Target, an acylphosphatase from Myxococcia: MRRIHAIVSGRVQGVSYRASTASEARRLGVTGWVRNLPDGRVELEAEGPDDQIAALVTWCHAGPPSAQVSGVAIEEREVTGKDTAFSVTR

Starting binder, a 119-residue nanobody (VHH): QVKLQESGGGLVQPGGSLRLSCASSVPVFRIQFMGWYRQAPGKQRELVAGISKDLTTSYADSVKGRFTISRDDAKNTVFLQMNSLTTEDTAVYYCNALRVTPSSIKNYWGQGTQVTVSS

The predicted pose of the binder on its target:
């Protein structure tokens, strides 16, 4: 089990990035959340098995077809076990 | 630590071809994801092509059918074959690698290689 915090930069708001991220996370069985930041970036935290977290982060580099991702900044966090699903917040 | 070194950029006429290389300091078959990003003057950097550990590939719509990403485990290198180049492909091209180990998950970037498409 691993937990990550990621910041996705680029043209990533208004292109269904949050909804698509939640869909991919649920398909992978990863829990956590995704939200838009006021500065135009997307922020997420994700918790799950190592291979599933790696797959989700890989997907984040591409994103949905309308997105233009310029980077994915990743930090590891302590596993909490507090998320029961993957949700779009705020 | 992963060190990435790009090569193969240069000046080419429209319709021409180039092959970019990204050499890795760690075995490429162990890297979760490798990709090529590009940044044109005055624009944001964008993913152009990616290849995952299982050899699944992805491409930006603007390059589909013209660009091919591949991985050569013996040469420890990822390639981007770029055909039918146009002036809109002019950019600095950056290699990116997502390294996943038991102790870390990190992205690494190369220094970039310039591609210029000009008549």
């Amino acid at each position: 089990m691993r937990r990550i915090h990621a910041i996705v930069s680029g043209r990533v708001q208004g292109v269904s990035y949050r909804a698509s991220t939640a869909s991919e996370a649920r398909r992978l069985g990863v829990t956590g959340w995704v939200r838009n930041l006021p500065d135009g970036r997307v922020e997420l935290e994700a918790e799950g098995p190592d291979d599933q977290i790696a797959a989700l982060v890989t997907w984040c580099h591409a994103g949905p077809p309308s997105a233009q991702v310029s980077g994915v900044a990743i930090e590891e966090r302590e596993v909490t076990g507090k998320d029961t699903a993957f949700s779009v917040t705020r | 630590q992963v060190k990435l070194q790009e090569s193969g950029g240069g000046l080419v006429q429209p319709g021409g071809s180039l092959r970019l290389s990204c050499a890795s300091s760690v075995p490429v078959f162990r890297i979760q994801f490798m990709g090529w990003y590009r940044q044109a003057p005055g624009k944001q950097r964008e993913l152009v092509a990616g290849i995952s550990k299982d050899l699944t590939t992805s491409y930006a719509d603007s390059v589909k059918g013209r660009f091919t990403i591949s991985r050569d485990d013996a040469k420890n290198t990822v390639f981007l074959q770029m055909n039918s180049l146009t002036t809109e492909d002019t950019a600095v091209y950056y290699c990116n690698a997502l390294r996943v180990t038991p102790s870390s998950i990190k992205n690494y970037w190369g220094q970039g290689t310039q591609v210029t498409v000009s008549s």

The site combined a helical stretch of the target, from Ile53 to Ala62, with strand residues including Arg2, Ile4, Val69 to Val72 and Ile74, and loop residues such as Gly10. In the starting design, the binder's CDR1 lay against the helix, CDR3 spanned helix and strands, and the framework reached Gly10, Ala62, Val69, Ser70 and His61. Numbering is sequential along each chain, with no antibody scheme applied.

Every structure here, and every gain, loss or lack of change, was computed rather than measured. Each variant was made from the best design so far, called the template, and compared with it.

The first variant combined Phe33→Tyr and Val100→Leu, and its predicted affinity was far lower. The binder's Phe33, in CDR1, had rested against the target's Thr58 and His61, while Val100, in CDR3, had met Ala54. The added hydroxyl or the longer side chain may have crowded the helix, but the variant could not be placed reliably on the target, so its contacts were unknown. The starting design remained the template.

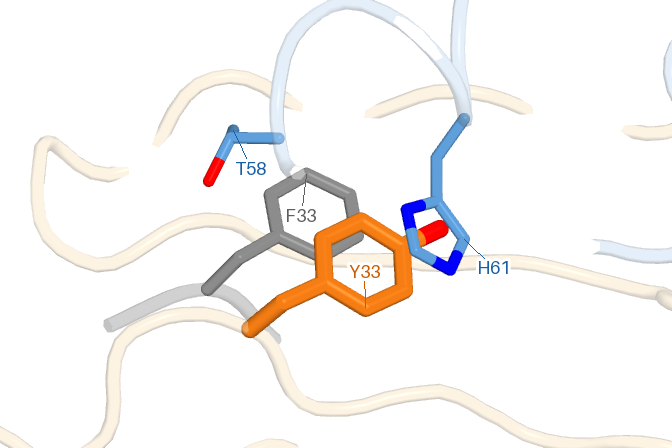
Phe33→Tyr beside the target's Thr58 and His61, with the old side chain in gray, the new one in orange and target residues in blue. Dashes in these pictures mark polar contacts in a single prediction; the discussion ignores those that don't recur across predictions.

With Ser52→Lys and Leu98→Phe, predicted affinity rose. In CDR2, Ser52 had made no lasting contact, whereas the longer lysine reached the target's Thr58. In CDR3, Leu98 had touched Val57, and phenylalanine extended that contact to Ala54 and Ile74. A broad nonpolar ring plausibly suited this hydrophobic patch between helix and strand. The binder's Ile105 traded Val57 and Ile74 for Ile4, and its Gln32 loosened from Ala54. Both edits were carried forward, with the credit undivided.

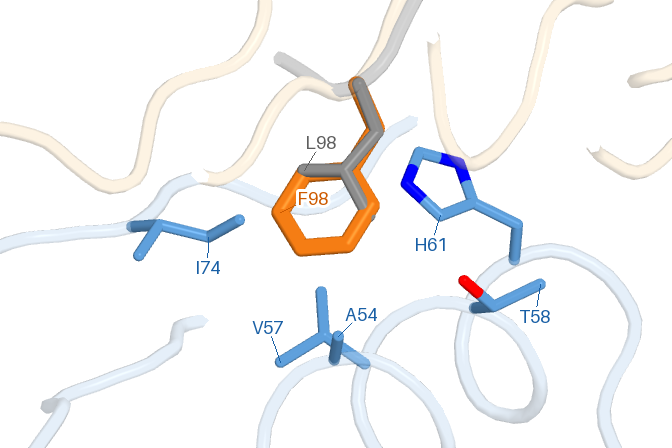
Leu98→Phe among the target's Ala54, Val57, Thr58, His61 and Ile74.

Ser58→Asn with Asn107→Asp was predicted to bind better. The binder's position 58, in CDR2, went from no stable contact to grazing the target's Ala62. In CDR3, Asn107 had hydrogen-bonded to His61 and the backbone of Val72. Aspartate gave up the backbone bond but kept the one to His61 and settled against that residue, perhaps because a carboxylate is a strong acceptor for a histidine NH. The binder's Ile105 also regained Ile74. This pair joined the template.

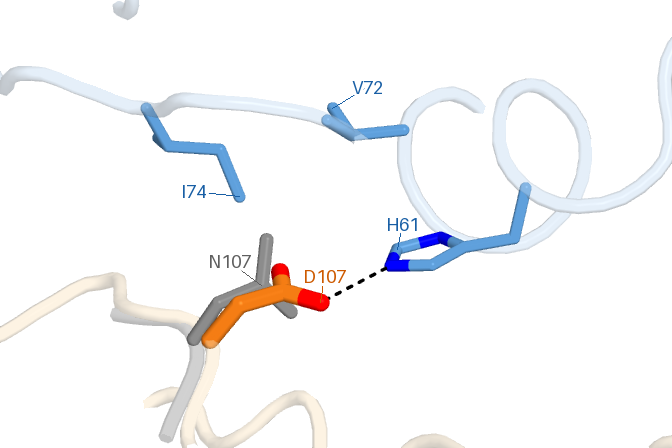
Asn107→Asp near the target's His61, Val72 and Ile74.

Gln32→Tyr and Ser104→Tyr sent predicted affinity sharply down. The binder's Gln32, in CDR1, had only brushed the target's Ala54 and Thr58, and Ser104, in CDR3, had just reached Arg2. Such light contacts did not necessarily mean there was room for aromatic rings. No dependable model of the complex emerged to check this, and the template stayed as it was.

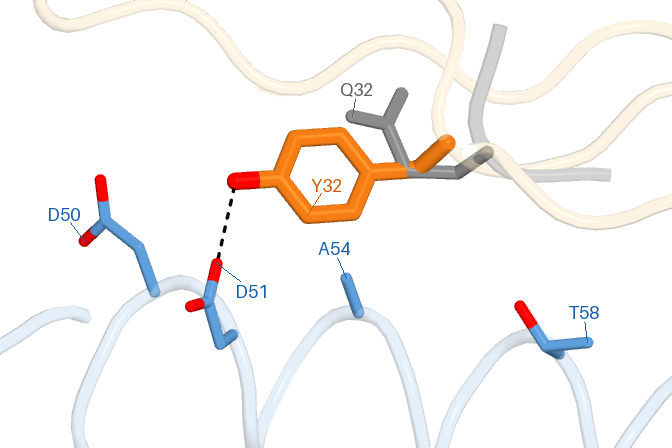
Gln32→Tyr near the target's Asp50, Asp51, Ala54 and Thr58.

The variant carrying Ile105→Gly and Asp107→Ile was expected to be a much weaker binder. The binder's Ile105 had by now been lying across the target's Arg2, Ile4, Ile74 and Glu76. Glycine removed that side chain entirely, and isoleucine at 107 had no polar group to offer His61. Either loss could explain why the binding mode became uncertain. Neither edit was kept.

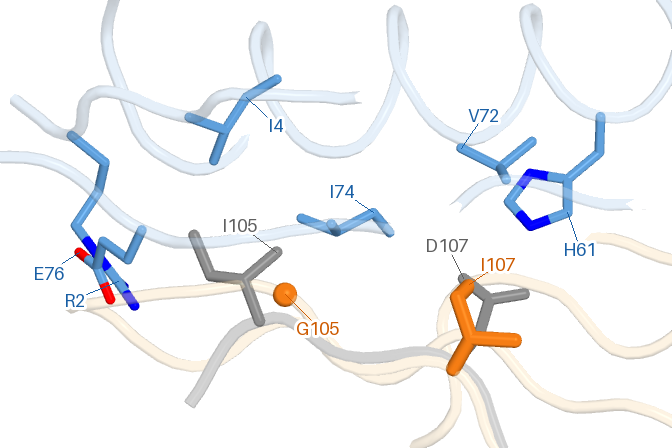
Ile105→Gly and Asp107→Ile laid onto the template's pose, with the target's Arg2, Ile4, His61, Val72, Ile74 and Glu76.

Phe98→Leu and Asp107→Asn restored two starting residues, and predicted affinity fell. The phenylalanine had covered the target's Ala54, Val57, His61 and Ile74, while leucine reached only Val57 and Thr58. Asparagine bonded to His61 and the Val72 backbone again, but the binder's Ile105 lost Ile4. New contacts from the binder's Gln32 to Ala54 and Tyr37 to His61 evidently did not compensate. The result supported keeping Phe98 and Asp107 as a pair, without separating their contributions.

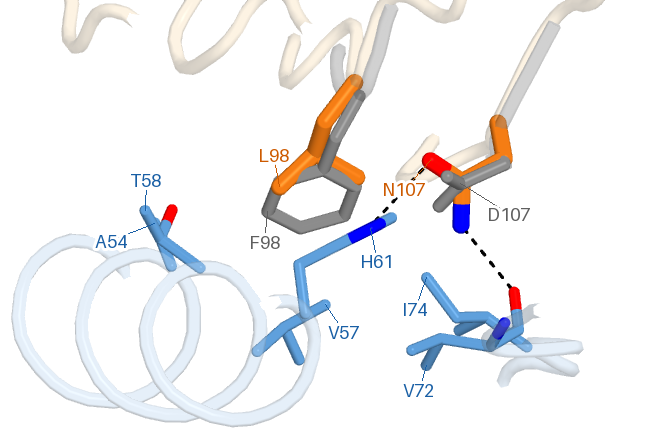
Phe98→Leu and Asp107→Asn with the target's Ala54, Val57, Thr58, His61, Val72 and Ile74.

For Phe98→Trp plus Ile105→Asp, predicted affinity was much lower. Both original side chains had met the target's Ile74. Tryptophan may have been too large for the space beside the helix, and aspartate would have put a charge near the nonpolar Ile4 and Ile74 and the like-charged Glu76. With no trustworthy placement of the variant, these remained inferences, and the pair was dropped.

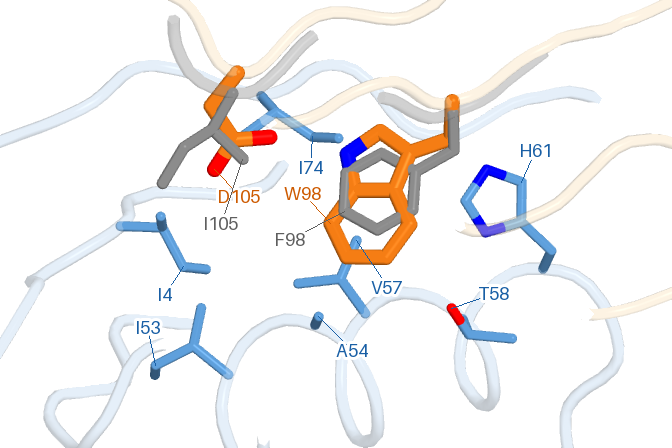
Phe98→Trp and Ile105→Asp laid onto the template's pose, with target residues including Ile4, Ala54, Val57, His61 and Ile74.

Asn96→Asp together with Ile105→Ala was predicted to bind far worse. The binder's Asn96, at the base of CDR3, had been in marginal contact with the target's His61, and aspartate added another negative charge to the region that held Asp107. Alanine was probably too short to cover the strand surface as Ile105 had. The model did not settle on an arrangement, and both edits were discarded.

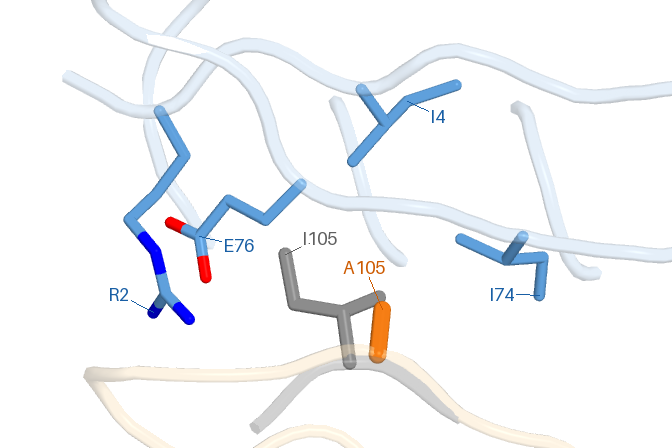
Ile105→Ala laid onto the template's pose, beside the target's Arg2, Ile4, Ile74 and Glu76.

Predicted affinity fell steeply with Phe33→Gln and Thr101→Gln. Glutamine at 33 replaced the flat ring against the target's Thr58 and His61 with a flexible polar chain. The binder's Thr101, in CDR3, had bonded to Arg2 through its backbone, so any harm there may have come through a change in loop shape. The new contacts could not be established, and the template was unchanged.

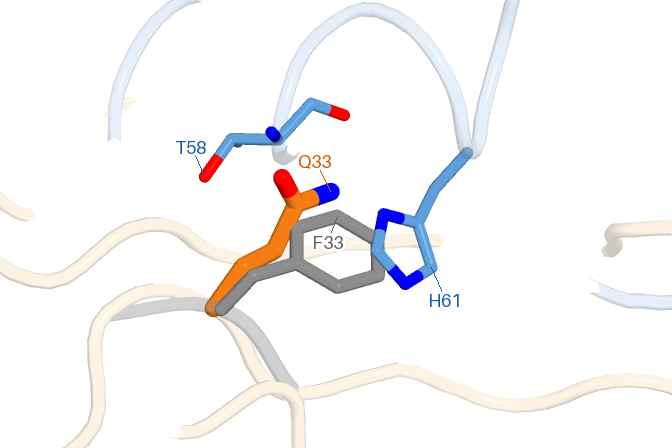
Phe33→Gln laid onto the template's pose, next to the target's Thr58 and His61.

Asn58→Thr and Phe98→Leu gave a variant expected to be a far weaker binder, and it was set aside. The binder's Asn58 had only skimmed the target's Ala62, while Phe98 had been central to the hydrophobic patch. Leucine at 98 had yielded a well-defined complex earlier but did not here, so losing the ring was unlikely to be the whole explanation. The branched threonine, or pairing leucine with Asp107, may have contributed.

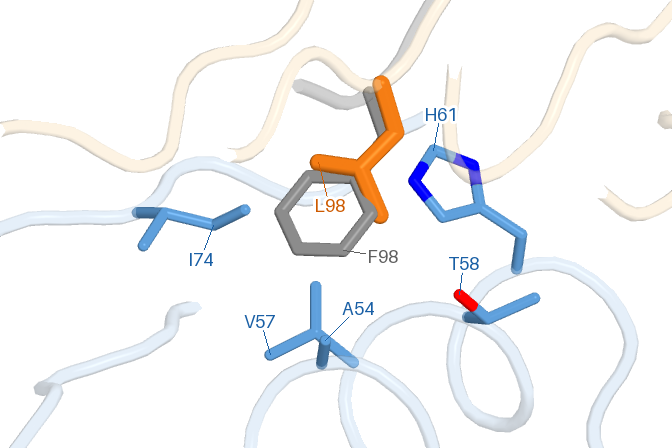
Phe98→Leu against the target's Ala54, Val57, Thr58, His61 and Ile74.

With Gln32→Thr and Lys52→Thr, predicted affinity was again far lower. The binder's Lys52 had leaned on the target's Thr58, and Gln32 had lightly touched that residue and Ala54. Short, branched threonines may have lacked the reach to meet the helix, though the complex was too uncertain to show it. Neither edit was adopted.

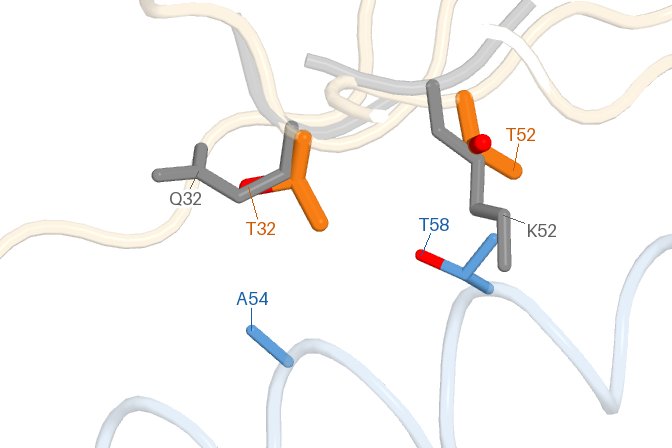
Gln32→Thr and Lys52→Thr near the target's Ala54 and Thr58.

The pair Lys52→Ser and Pro102→Asp was predicted to bind much worse. Serine presumably gave up the contact with the target's Thr58, although the starting design had formed a defined complex with Ser52. The binder's Pro102 had only grazed Arg2, but its ring may have stiffened the tip of CDR3. Any attraction between aspartate and Arg2 was not enough to produce a credible binding mode, and the template stood.

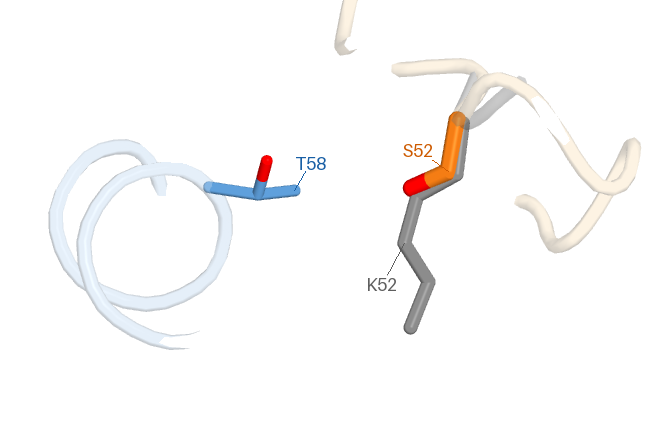
Lys52→Ser laid onto the template's pose, beside the target's Thr58.

Phe33→Leu with Phe98→Tyr produced a large fall in predicted affinity. Both of these binder rings had contacted the target's His61. Leucine offered less flat surface at 33, and tyrosine may have pushed a hydroxyl into the nonpolar patch around Val57 and Ile74. The variant's position on the target was unresolved, and both phenylalanines were retained.

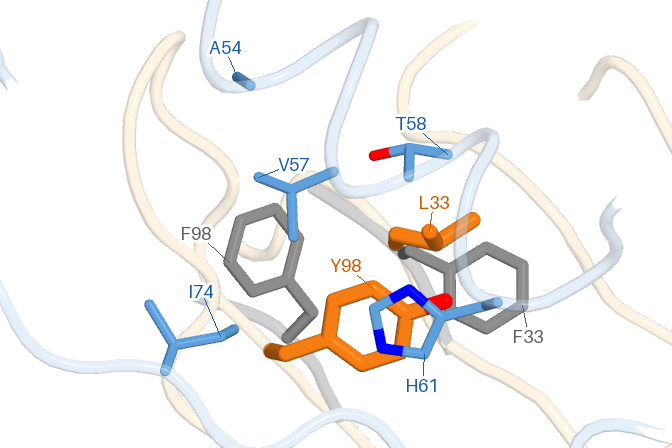
Phe98→Tyr and Phe33→Leu laid onto the template's pose, with the target's Ala54, Val57, Thr58, His61 and Ile74.

After Thr56→Gly and Arg99→Tyr, predicted affinity was higher. Neither binder position, 56 in CDR2 or 99 in CDR3, held a lasting contact with the target before or after. The visible change was at the binder's Gln32, which now sat against Ala54 and hydrogen-bonded to Thr58. The edits may have helped indirectly by adjusting the loops, but the contacts did not reveal how. Both entered the template.

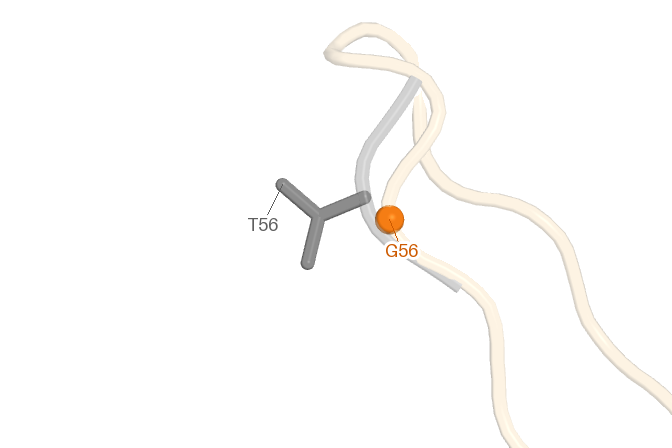
Thr56→Gly, with no target residue close enough to be drawn.

Ile105→Lys and Asp107→Glu made the design a much weaker binder by prediction. Lysine might have paired with the target's Glu76, but it also brought a charge to the hydrophobic Ile4 and Ile74. Glutamate kept the charge of Asp107 while adding a methylene, which may have spoiled the geometry with His61. No reliable complex was obtained, and the edits were left out.

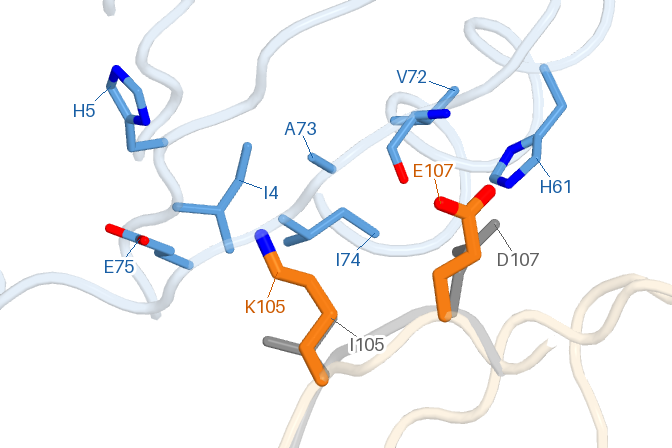
Ile105→Lys and Asp107→Glu laid onto the template's pose, with target residues including Ile4, His61, Val72 and Ile74.

With Gln32→Asp and Lys106→His, predicted affinity fell a long way. The shorter aspartate still met the target's Ala54 but lost the hydrogen bond to Thr58, and histidine in CDR3 lost the lysine's faint contact with Ile74. The binder's Phe98 also came away from Thr58 and His61, and Asp107 no longer bonded to His61. Its Tyr37 gained a bond to His61 and its Val100 reached Arg2 and Asp50, suggesting a shifted, poorer fit. The template was kept.

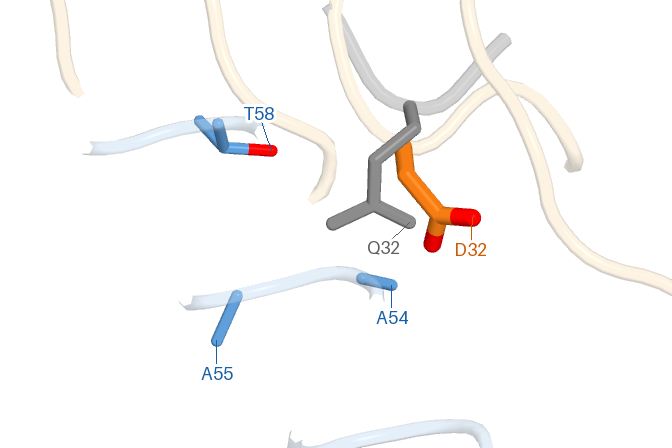
Gln32→Asp beside the target's Ala54, Ala55 and Thr58.

The best design overall carried Ser52→Lys, Thr56→Gly, Ser58→Asn, Leu98→Phe, Arg99→Tyr and Asn107→Asp. It was predicted to bind far better than the start, with a confidently modelled interface.

Its sequence: QVKLQESGGGLVQPGGSLRLSCASSVPVFRIQFMGWYRQAPGKQRELVAGIKKDLGTNYADSVKGRFTISRDDAKNTVFLQMNSLTTEDTAVYYCNAFYVTPSSIKDYWGQGTQVTVSS

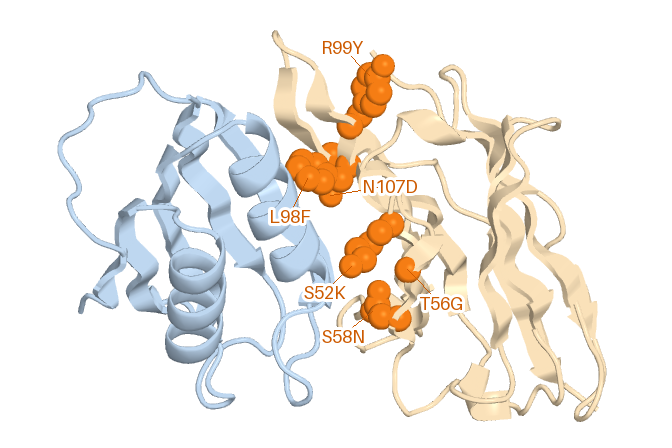
The whole final complex, with the target in pale blue, the binder in pale orange and side chains that differ from the start as orange spheres.

Since all edits came in pairs, the preferences at single positions were inferences. The predictions favored nonpolar cover across the target's helix and strands: phenylalanine at binder position 98 over Ala54, Val57 and Ile74, another at 33 against Thr58 and His61, and isoleucine at 105 over Ile4 and Ile74. Around that core, they favored a short carboxylate at 107 for His61, and long side chains, Gln32 and Lys52, to reach Thr58. The best design also kept backbone bonds from its Thr101 and Pro102 to Arg2, and framework contacts from its Tyr37, Gln44, Arg45 and Leu47 to the target's Gly10, Val69 and Ser70, although those framework positions were never varied.

The changes to avoid, going by the predictions, were shrinking or charging position 105, replacing either phenylalanine even with a close relative, moving away from aspartate at 107, and putting short or bulky residues at 32.